The starting design is a 126-residue nanobody modelled against ribonuclease P protein component 2 from Euryarchaeota. All structures and rankings here are predictions, and no experiment backs them.

Target sequence: MKNLPSSLRERKRYVAFEVLSAEKISRSELINEILASASSLLGDVGANLCNLWVLNFDGKRGVLRCAHDRVSMVRAALATINRVQGVRVGIHVLGTSGTVKKITETFMIQVDHTP

Starting nanobody: QVQLVESGGGLVQAGGSLRLSCAVSGRTSSNLAVGWFRQAPGKEREFVAGISWSGRSTYVADSAKGRFTISRDNAKNSVYLQMDSLKPEDTALYYCAAGNFYDGIITRDEDDYAYWGQGTQVTVSS

Co-folded model of the target and the binder:
């Protein structure tokens, strides 16, 4: 279904998030929990309409993509997560953007630890 | 920031070969996956091939499968698109693009790529 003209393609939003946890969180289990939370909150159809895709996660921060009109639902799904594989976590949204470049440069590139 | 510079384009006869290079430079917080896209006159830009950060995963679009090979040399911060058995319909402006993806992830969606080169022209004459 990628044959649609660009003017008819779904608009996207990118969401940067941070995982607050005392222990390291498995990347695959975090992704599974995010998808499970969206499905639990919205139903399988509602979750699919979010077009949710986790693009990266560096162990602390990540970026996901979703449909532009589903950001509030995705934020709600993230907010309901309090455990990943038995480890207590909190997920904080750092920001959203219509472009992946802006979200990446604002929230993900700042890892060199200089003062 | 991240800069991408394509090279290796040019004019070639049908059945010929070209090798495109994408030099990646600049500062980044993580390793970058690279995708090649092309745009022929009057057409939308389309995905051609992609390679994950480590080089362990690659995808080649159906239109180029068996004819194009993507590879990378991380010591040189470069990605290559070897194009063999070129056809006139391969004529296009070729772009490399980079994204901050999990290793093993290659997306065909141009919107997911944060960094873009200026493009190199490939013209295949009959």
């Amino acid at each position: 279904m990628k044959n649609l003209p660009s003017s008819l393609r779904e608009r996207k939003r990118y969401v940067a998030f941070e995982v607050l946890s005392a222990e390291k969180i498995s990347r695959s289990e975090l992704i599974n929990e995010i998808l499970a939370s969206a499905s639990s909150l919205l139903g399988d159809v509602g979750a699919n309409l979010c077009n949710l895709w986790v693009l990266n996660f560096d162990g602390k921060r990540g970026v996901l993509r979703c449909a532009h009109d589903r950001v509030s639902m995705v934020r709600a799904a993230l907010a309901t997560i309090n455990r990943v594989q038995g480890v207590r976590v909190g997920i904080h949204v750092l920001g959203t953007s219509g472009t992946v470049k802006k979200i990446t440069e604002t929230f993900m590139i700042q890892v060199d630890h200089t003062p | 920031q991240v800069q991408l510079v394509e090279s290796g384009g040019g004019l070639v006869q049908a059945g010929g070969s070209l090798r495109l290079s994408c030099a990646v430079s600049g500062r980044t917080s993580s390793n970058l996956a690279v995708g090649w896209f092309r745009q022929a006159p009057g057409k939308e830009r389309e995905f051609v091939a992609g390679i994950s950060w480590s080089g362990r995963s690659t995808y080649v679009a159906d239109s180029a499968k068996g004819r194009f090979t993507i590879s990378r040399d991380n010591a040189k911060n470069s990605v290559y698109l070897q194009m063999d058995s070129l056809k006139p319909e391969d004529t296009a402006l070729y772009y490399c693009a980079a994204g901050n993806f999990y290793d093993g992830i290659i997306t065909r969606d141009e919107d997911d790529y944060a960094y873009w080169g200026q493009g190199t022209q490939v013209t295949v004459s009959s």

Residues are numbered sequentially along each chain, not by an antibody scheme. The binder sits on the target through CDR3. Its Asp109, Asp111 and Asp112 form salt bridges in the patch around target Lys12 and Arg65. Binder Asn100 and Tyr102 hydrogen-bond to the strand carrying target Leu55 and Asn56, while binder Ala114 rests against helical Val100 and Lys101. This design is the first baseline.

Problem: What does T107Y do in CDR3?

Solution: The variant ranks lower. Binder Thr107 only grazes target Arg65, and with tyrosine the complex cannot be modelled reliably. The ring may be too bulky here.

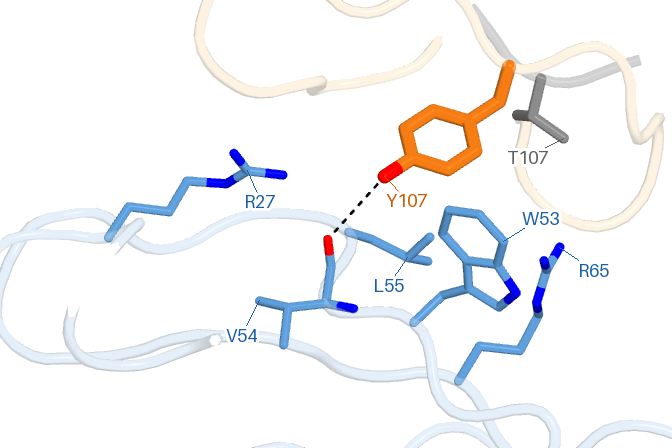
T107Y near target Trp53 and Arg65, with the old side chain gray, the new one orange and target residues blue. Throughout, dashed lines are the polar contacts of just the one model drawn; only those that persist from model to model count as bonds in the text.

Problem: How does Y115H, at the end of CDR3, fare?

Solution: It ranks lower. Binder Tyr115 lightly touches target Lys101, Thr104, Glu105 and Ile109, whereas histidine leaves the placement uncertain. A smaller, more polar ring may cover this surface less well.

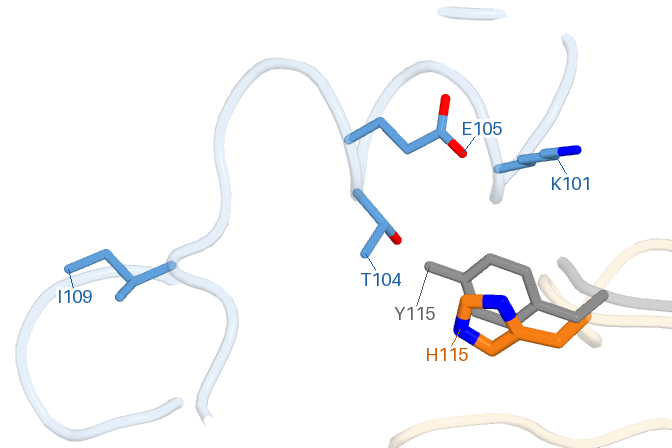
Y115H with target Lys101, Thr104, Glu105 and Ile109.

Problem: What happens with Y102S+I105E in CDR3?

Solution: The pair ranks far higher and becomes the baseline. Binder Ser102 keeps tyrosine's contact with target Arg27 and its backbone hydrogen bond to Leu55, adding hydrogen bonds to Arg27 and the Phe57 backbone. Binder Ile105 only brushed the Trp53 to Leu55 strand, but glutamate lies against Arg27 in a salt bridge. Binder Phe101 also settles onto target Leu55. Polar partners plausibly suit the arginine, though neither substitution can be credited alone.

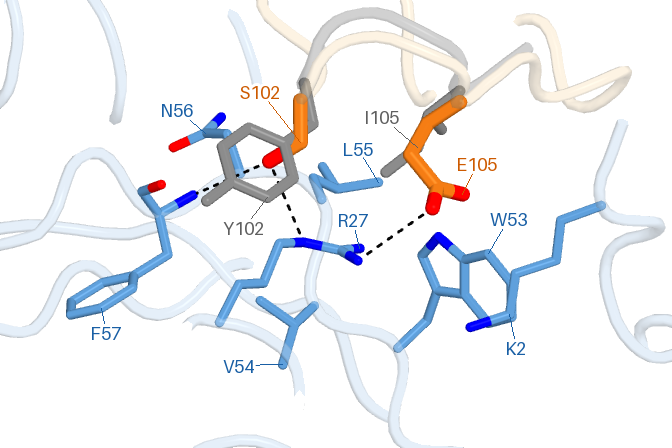
Y102S+I105E with target Arg27, Leu55 and Phe57.

Problem: Does R108Y in CDR3 matter?

Solution: The ranking stays about level, so the baseline stands. The binder shifts, but neither side chain holds a lasting contact with the target.

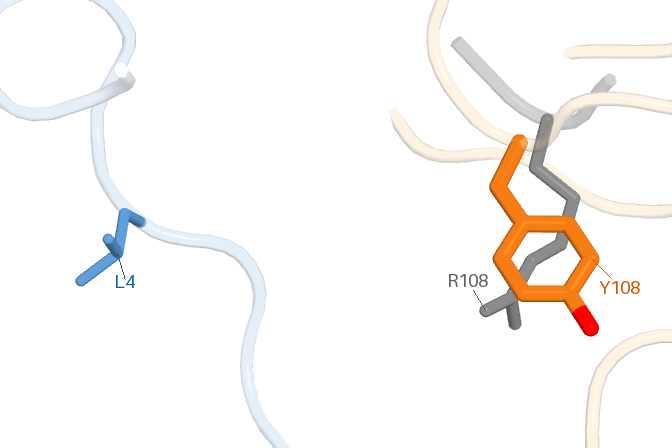
R108Y with target Leu4.

Problem: What follows from D112T in CDR3?

Solution: This variant ranks much lower. Binder Asp112 hydrogen-bonds to target Tyr14 and forms a salt bridge with Arg65. Neutral threonine does neither, lying against Trp53 and Leu55. Binder Asp111 picks up bonds to Tyr14 and Arg65, and Thr107 meets Trp53, but Phe101 and Ser102 lose their hold on Leu55. The carboxylate appears to anchor the wider loop.

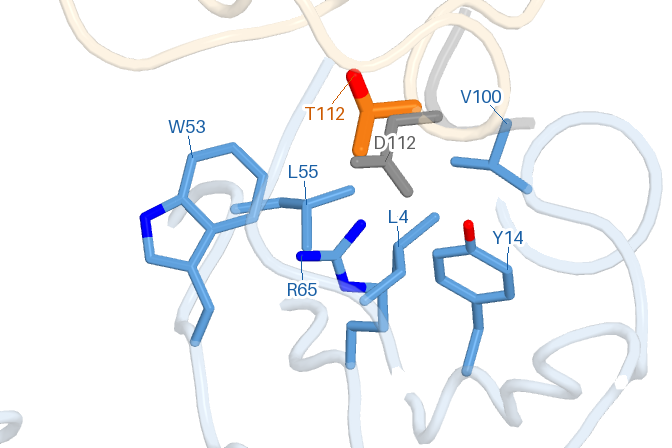
D112T with target Tyr14, Trp53, Leu55 and Arg65.

Problem: How does F101N in CDR3 compare?

Solution: It ranks far lower. Binder Phe101 covers target Leu55, while asparagine only skims Leu55 and Arg27. The binder moves, its Glu105 loses the Arg27 salt bridge, and its Ser102 and Asp112 lose close contact with Arg27 and Arg65, respectively. Hydrophobic contact here probably steadies the neighbouring interactions.

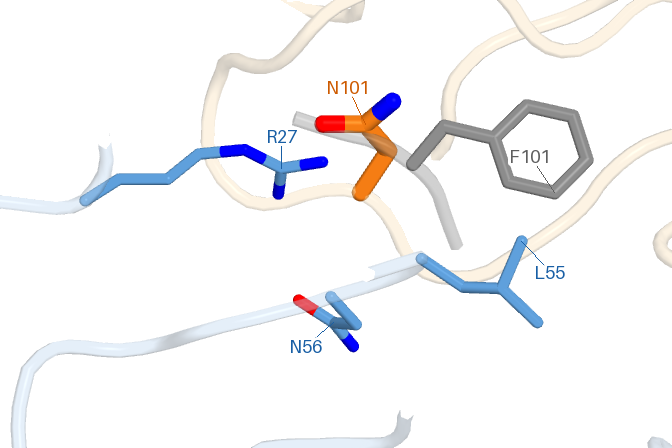
F101N with target Arg27, Leu55 and Asn56.

Problem: What is the effect of I106D in CDR3?

Solution: The design ranks much lower and has no dependable placement. Binder Ile106 has no persistent target contact, so the contacts do not explain this. It may support the loop's own shape.

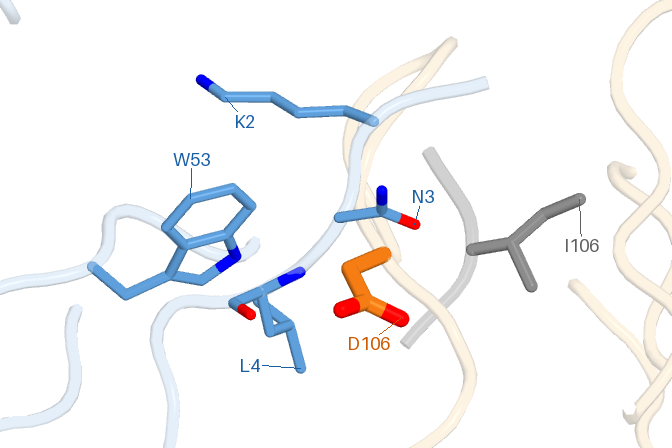
I106D laid onto the baseline pose, near target Leu4 and Trp53.

Problem: Where does S102R in CDR3 leave the design?

Solution: It ranks far below the baseline. Binder Ser102 hydrogen-bonds to target Arg27, Leu55 and Phe57, but arginine yields no trustworthy arrangement. A long, positive side chain beside Arg27 likely brings repulsion.

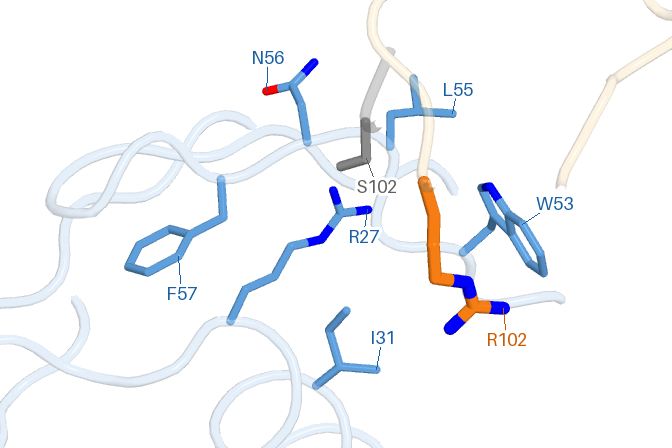
S102R with target Arg27, Leu55 and Phe57.

Problem: What about T58V in CDR2?

Solution: The ranking is essentially unchanged, and the baseline stays. Swapping a hydroxyl for a methyl makes little difference where neither residue steadily meets the target.

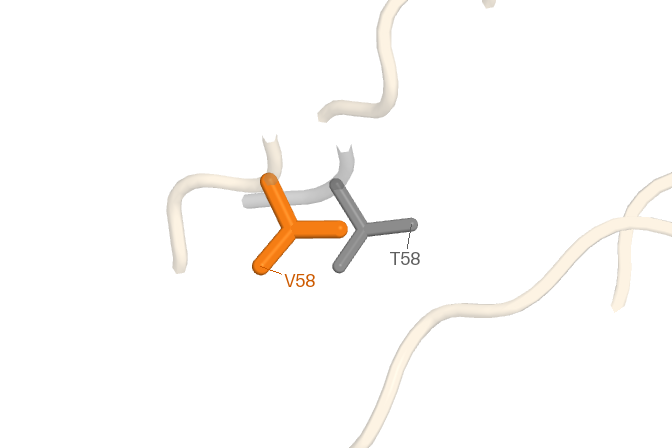
T58V, with no target residue close enough to draw.

Problem: How does Y59L in CDR2 perform?

Solution: It ranks about the same and is not kept. Neither the aromatic nor the aliphatic side chain engages the target consistently.

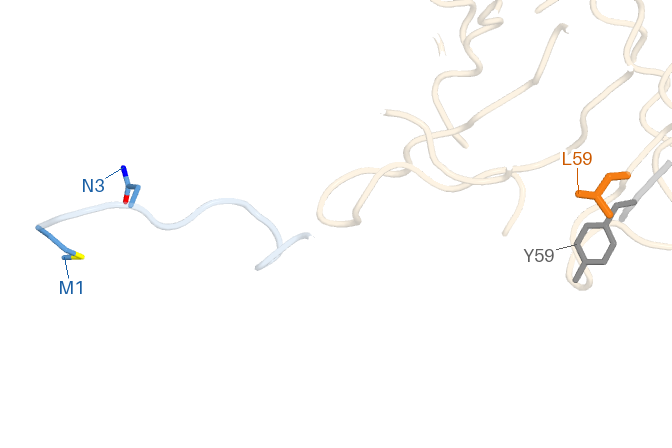
Y59L with target Met1 and Asn3.

Problem: What comes of Y59F+S102R, spanning CDR2 and CDR3?

Solution: The pair ranks far lower. Binder Tyr59 has no stable contact to lose, but Ser102's hydrogen bonds give way to an uncertain complex. S102R does the same alone, making it the likely cause.

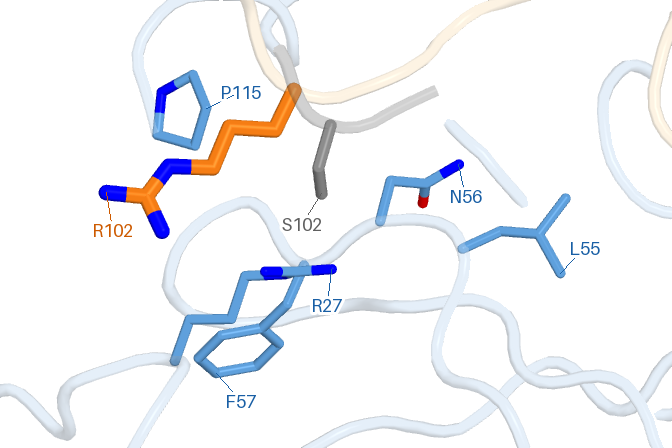
S102R with target Arg27, Leu55, Asn56 and Phe57.

Problem: What does N100F do in CDR3?

Solution: It ranks higher and is the new baseline. Binder Phe100 keeps asparagine's backbone hydrogen bond to target Asn56 and adds contact with Thr104 and Ile109. Binder Tyr115 also gains a hydrogen bond to target Glu105. The ring seems to reach nonpolar surface that asparagine leaves unused.

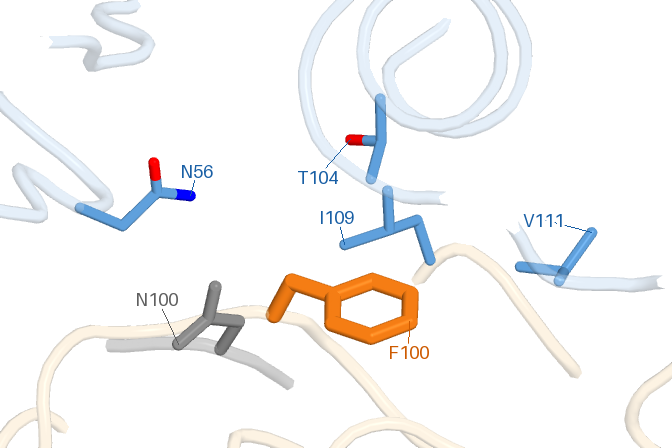
N100F with target Asn56, Thr104 and Ile109.

Problem: How does Y113R in CDR3 turn out?

Solution: The variant ranks much lower. Binder Tyr113 just brushes target Val100, yet arginine leaves the docking unresolved. So light a contact explains little, though the ring may brace CDR3, or the new charge may disfavor nearby target Lys101.

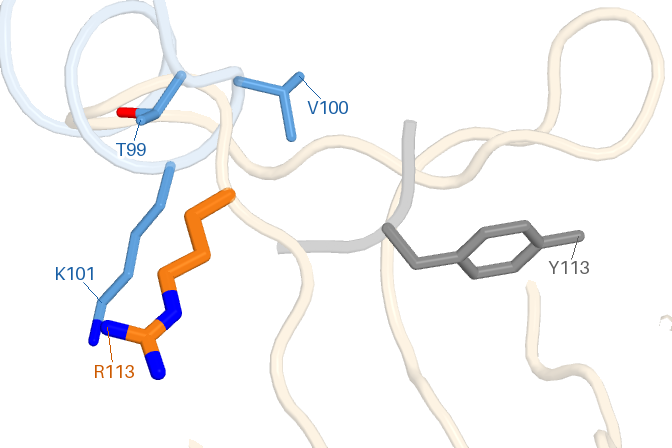
Y113R laid onto the baseline pose, with target Thr99, Val100 and Lys101.

Problem: What results from A114Q in CDR3?

Solution: It ranks far lower. Binder Ala114 rests on target Lys101, whereas glutamine contacts Val100 and hydrogen-bonds to Thr104. Meanwhile binder Phe100 loses Thr104 and Ile109, and Tyr115 comes away from Lys101. The longer side chain apparently gains its contacts by displacing the aromatic neighbours.

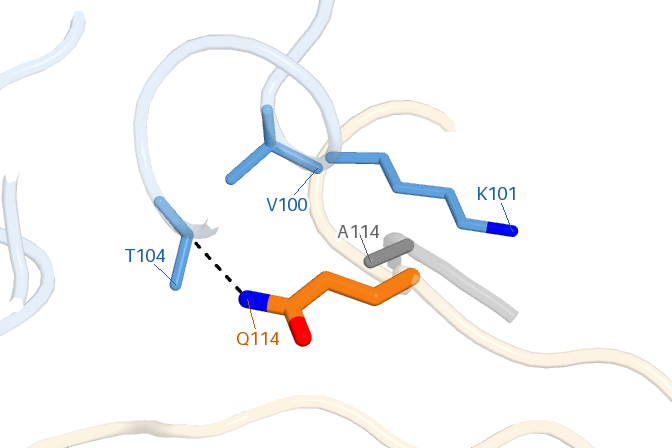
A114Q with target Val100, Lys101 and Thr104.

Problem: How does T107S in CDR3 fare?

Solution: This variant ranks higher and takes over as baseline. Where threonine grazed target Arg65, serine nestles against Trp53. Binder Phe101 and Asp112 reach Trp53 too, although Phe100 gives up target Ile109 and Asp112 leaves Leu55. Removing a methyl may let the loop sit closer, which fits tyrosine's lower ranking here.

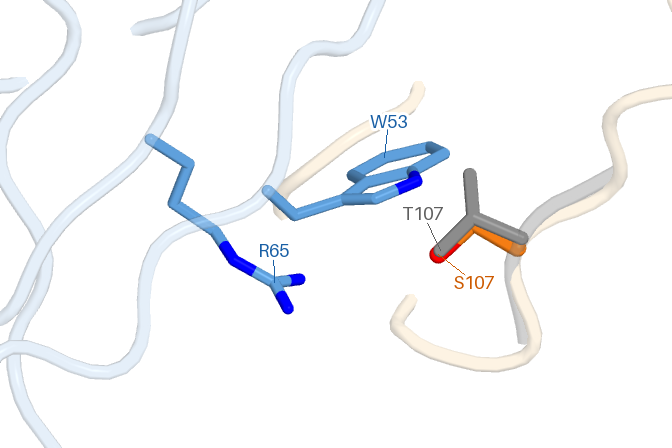
T107S with target Trp53 and Arg65.

Problem: What does R108Y do on this baseline?

Solution: It ranks roughly level and is not carried forward. Again, neither residue keeps a contact with the target.

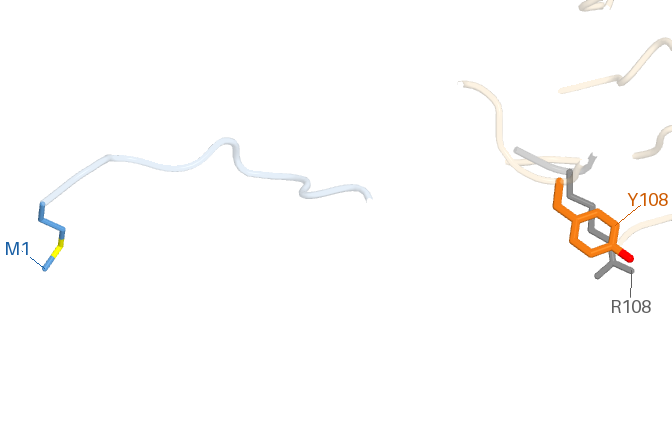
R108Y with target Met1.

Problem: Does R56K in CDR2 change anything?

Solution: The ranking hardly moves, so the baseline remains. The positive charge is conserved, and neither side chain has a regular target partner.

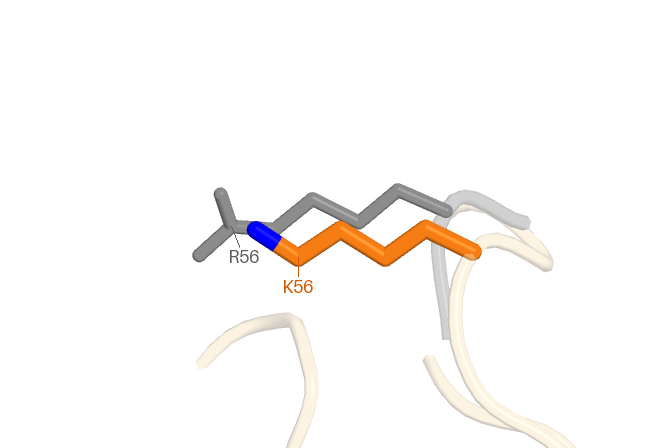
R56K, with no target residue within drawing range.

Problem: What happens with F100G in CDR3?

Solution: It ranks lower. Glycine keeps the backbone hydrogen bond to target Asn56, but the Thr104 contact disappears and the binder shifts. Since phenylalanine also outranks asparagine, the ring itself appears to contribute.

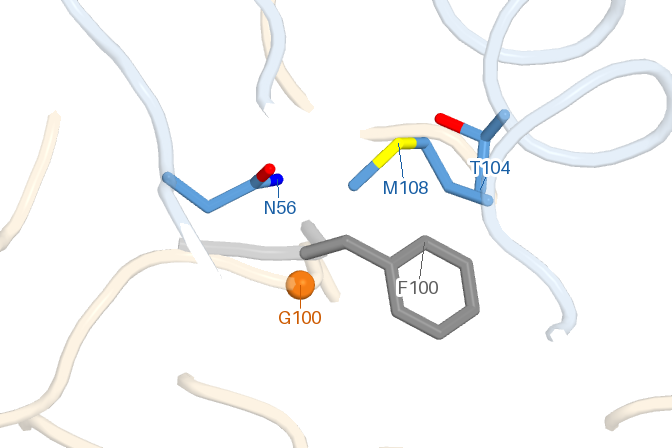
F100G with target Asn56, Thr104 and Met108.

The best design overall carries N100F+Y102S+I105E+T107S. It ranks far higher than the start, and its interface is predicted with confidence.

Final nanobody: QVQLVESGGGLVQAGGSLRLSCAVSGRTSSNLAVGWFRQAPGKEREFVAGISWSGRSTYVADSAKGRFTISRDNAKNSVYLQMDSLKPEDTALYYCAAGFFSDGEISRDEDDYAYWGQGTQVTVSS

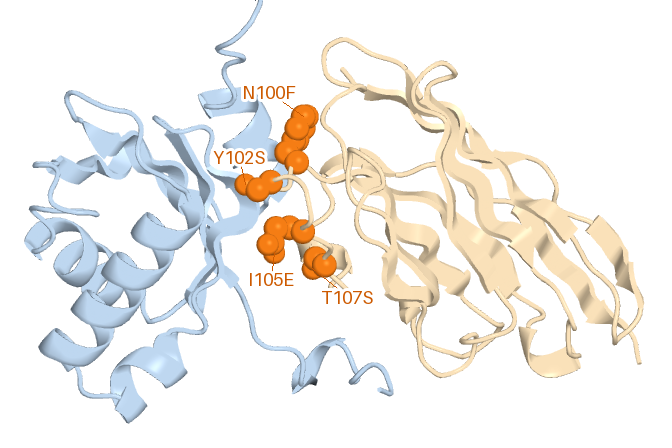
The final complex, with the target pale blue, the binder pale orange and side chains that differ from the start as orange spheres.

For this target, the predictions favor a CDR3 that presents acids to basic residues. Binder Asp109 pairs with target Lys12 and Arg65, Glu110 with Arg9, and Asp111 with Lys12. Binder Asp112, which meets Arg65 and Tyr14, appears to need its charge. Around target Arg27, the favored combination is binder Ser102 with Glu105.

The predictions also favor aromatic rings next to small residues. Binder Phe100 lies on target Thr104, Phe101 covers Trp53 and Leu55, and Tyr115 meets target Lys101 and Glu105. Compact Ser107 and Ala114 seem to leave these rings room, while the backbone at binder positions 100 and 102 hydrogen-bonds to the target's strand.

Binder position 108 and CDR2 positions 56, 58 and 59 tolerate the single substitutions tried. The predictions argue against arginine at binder position 102, bulk at 107 or 114, a neutral replacement at 112, and trading away the rings at 100, 101 or 115. They also disfavor putting charge in place of Ile106 or Tyr113, even though these residues make little or no contact with the target.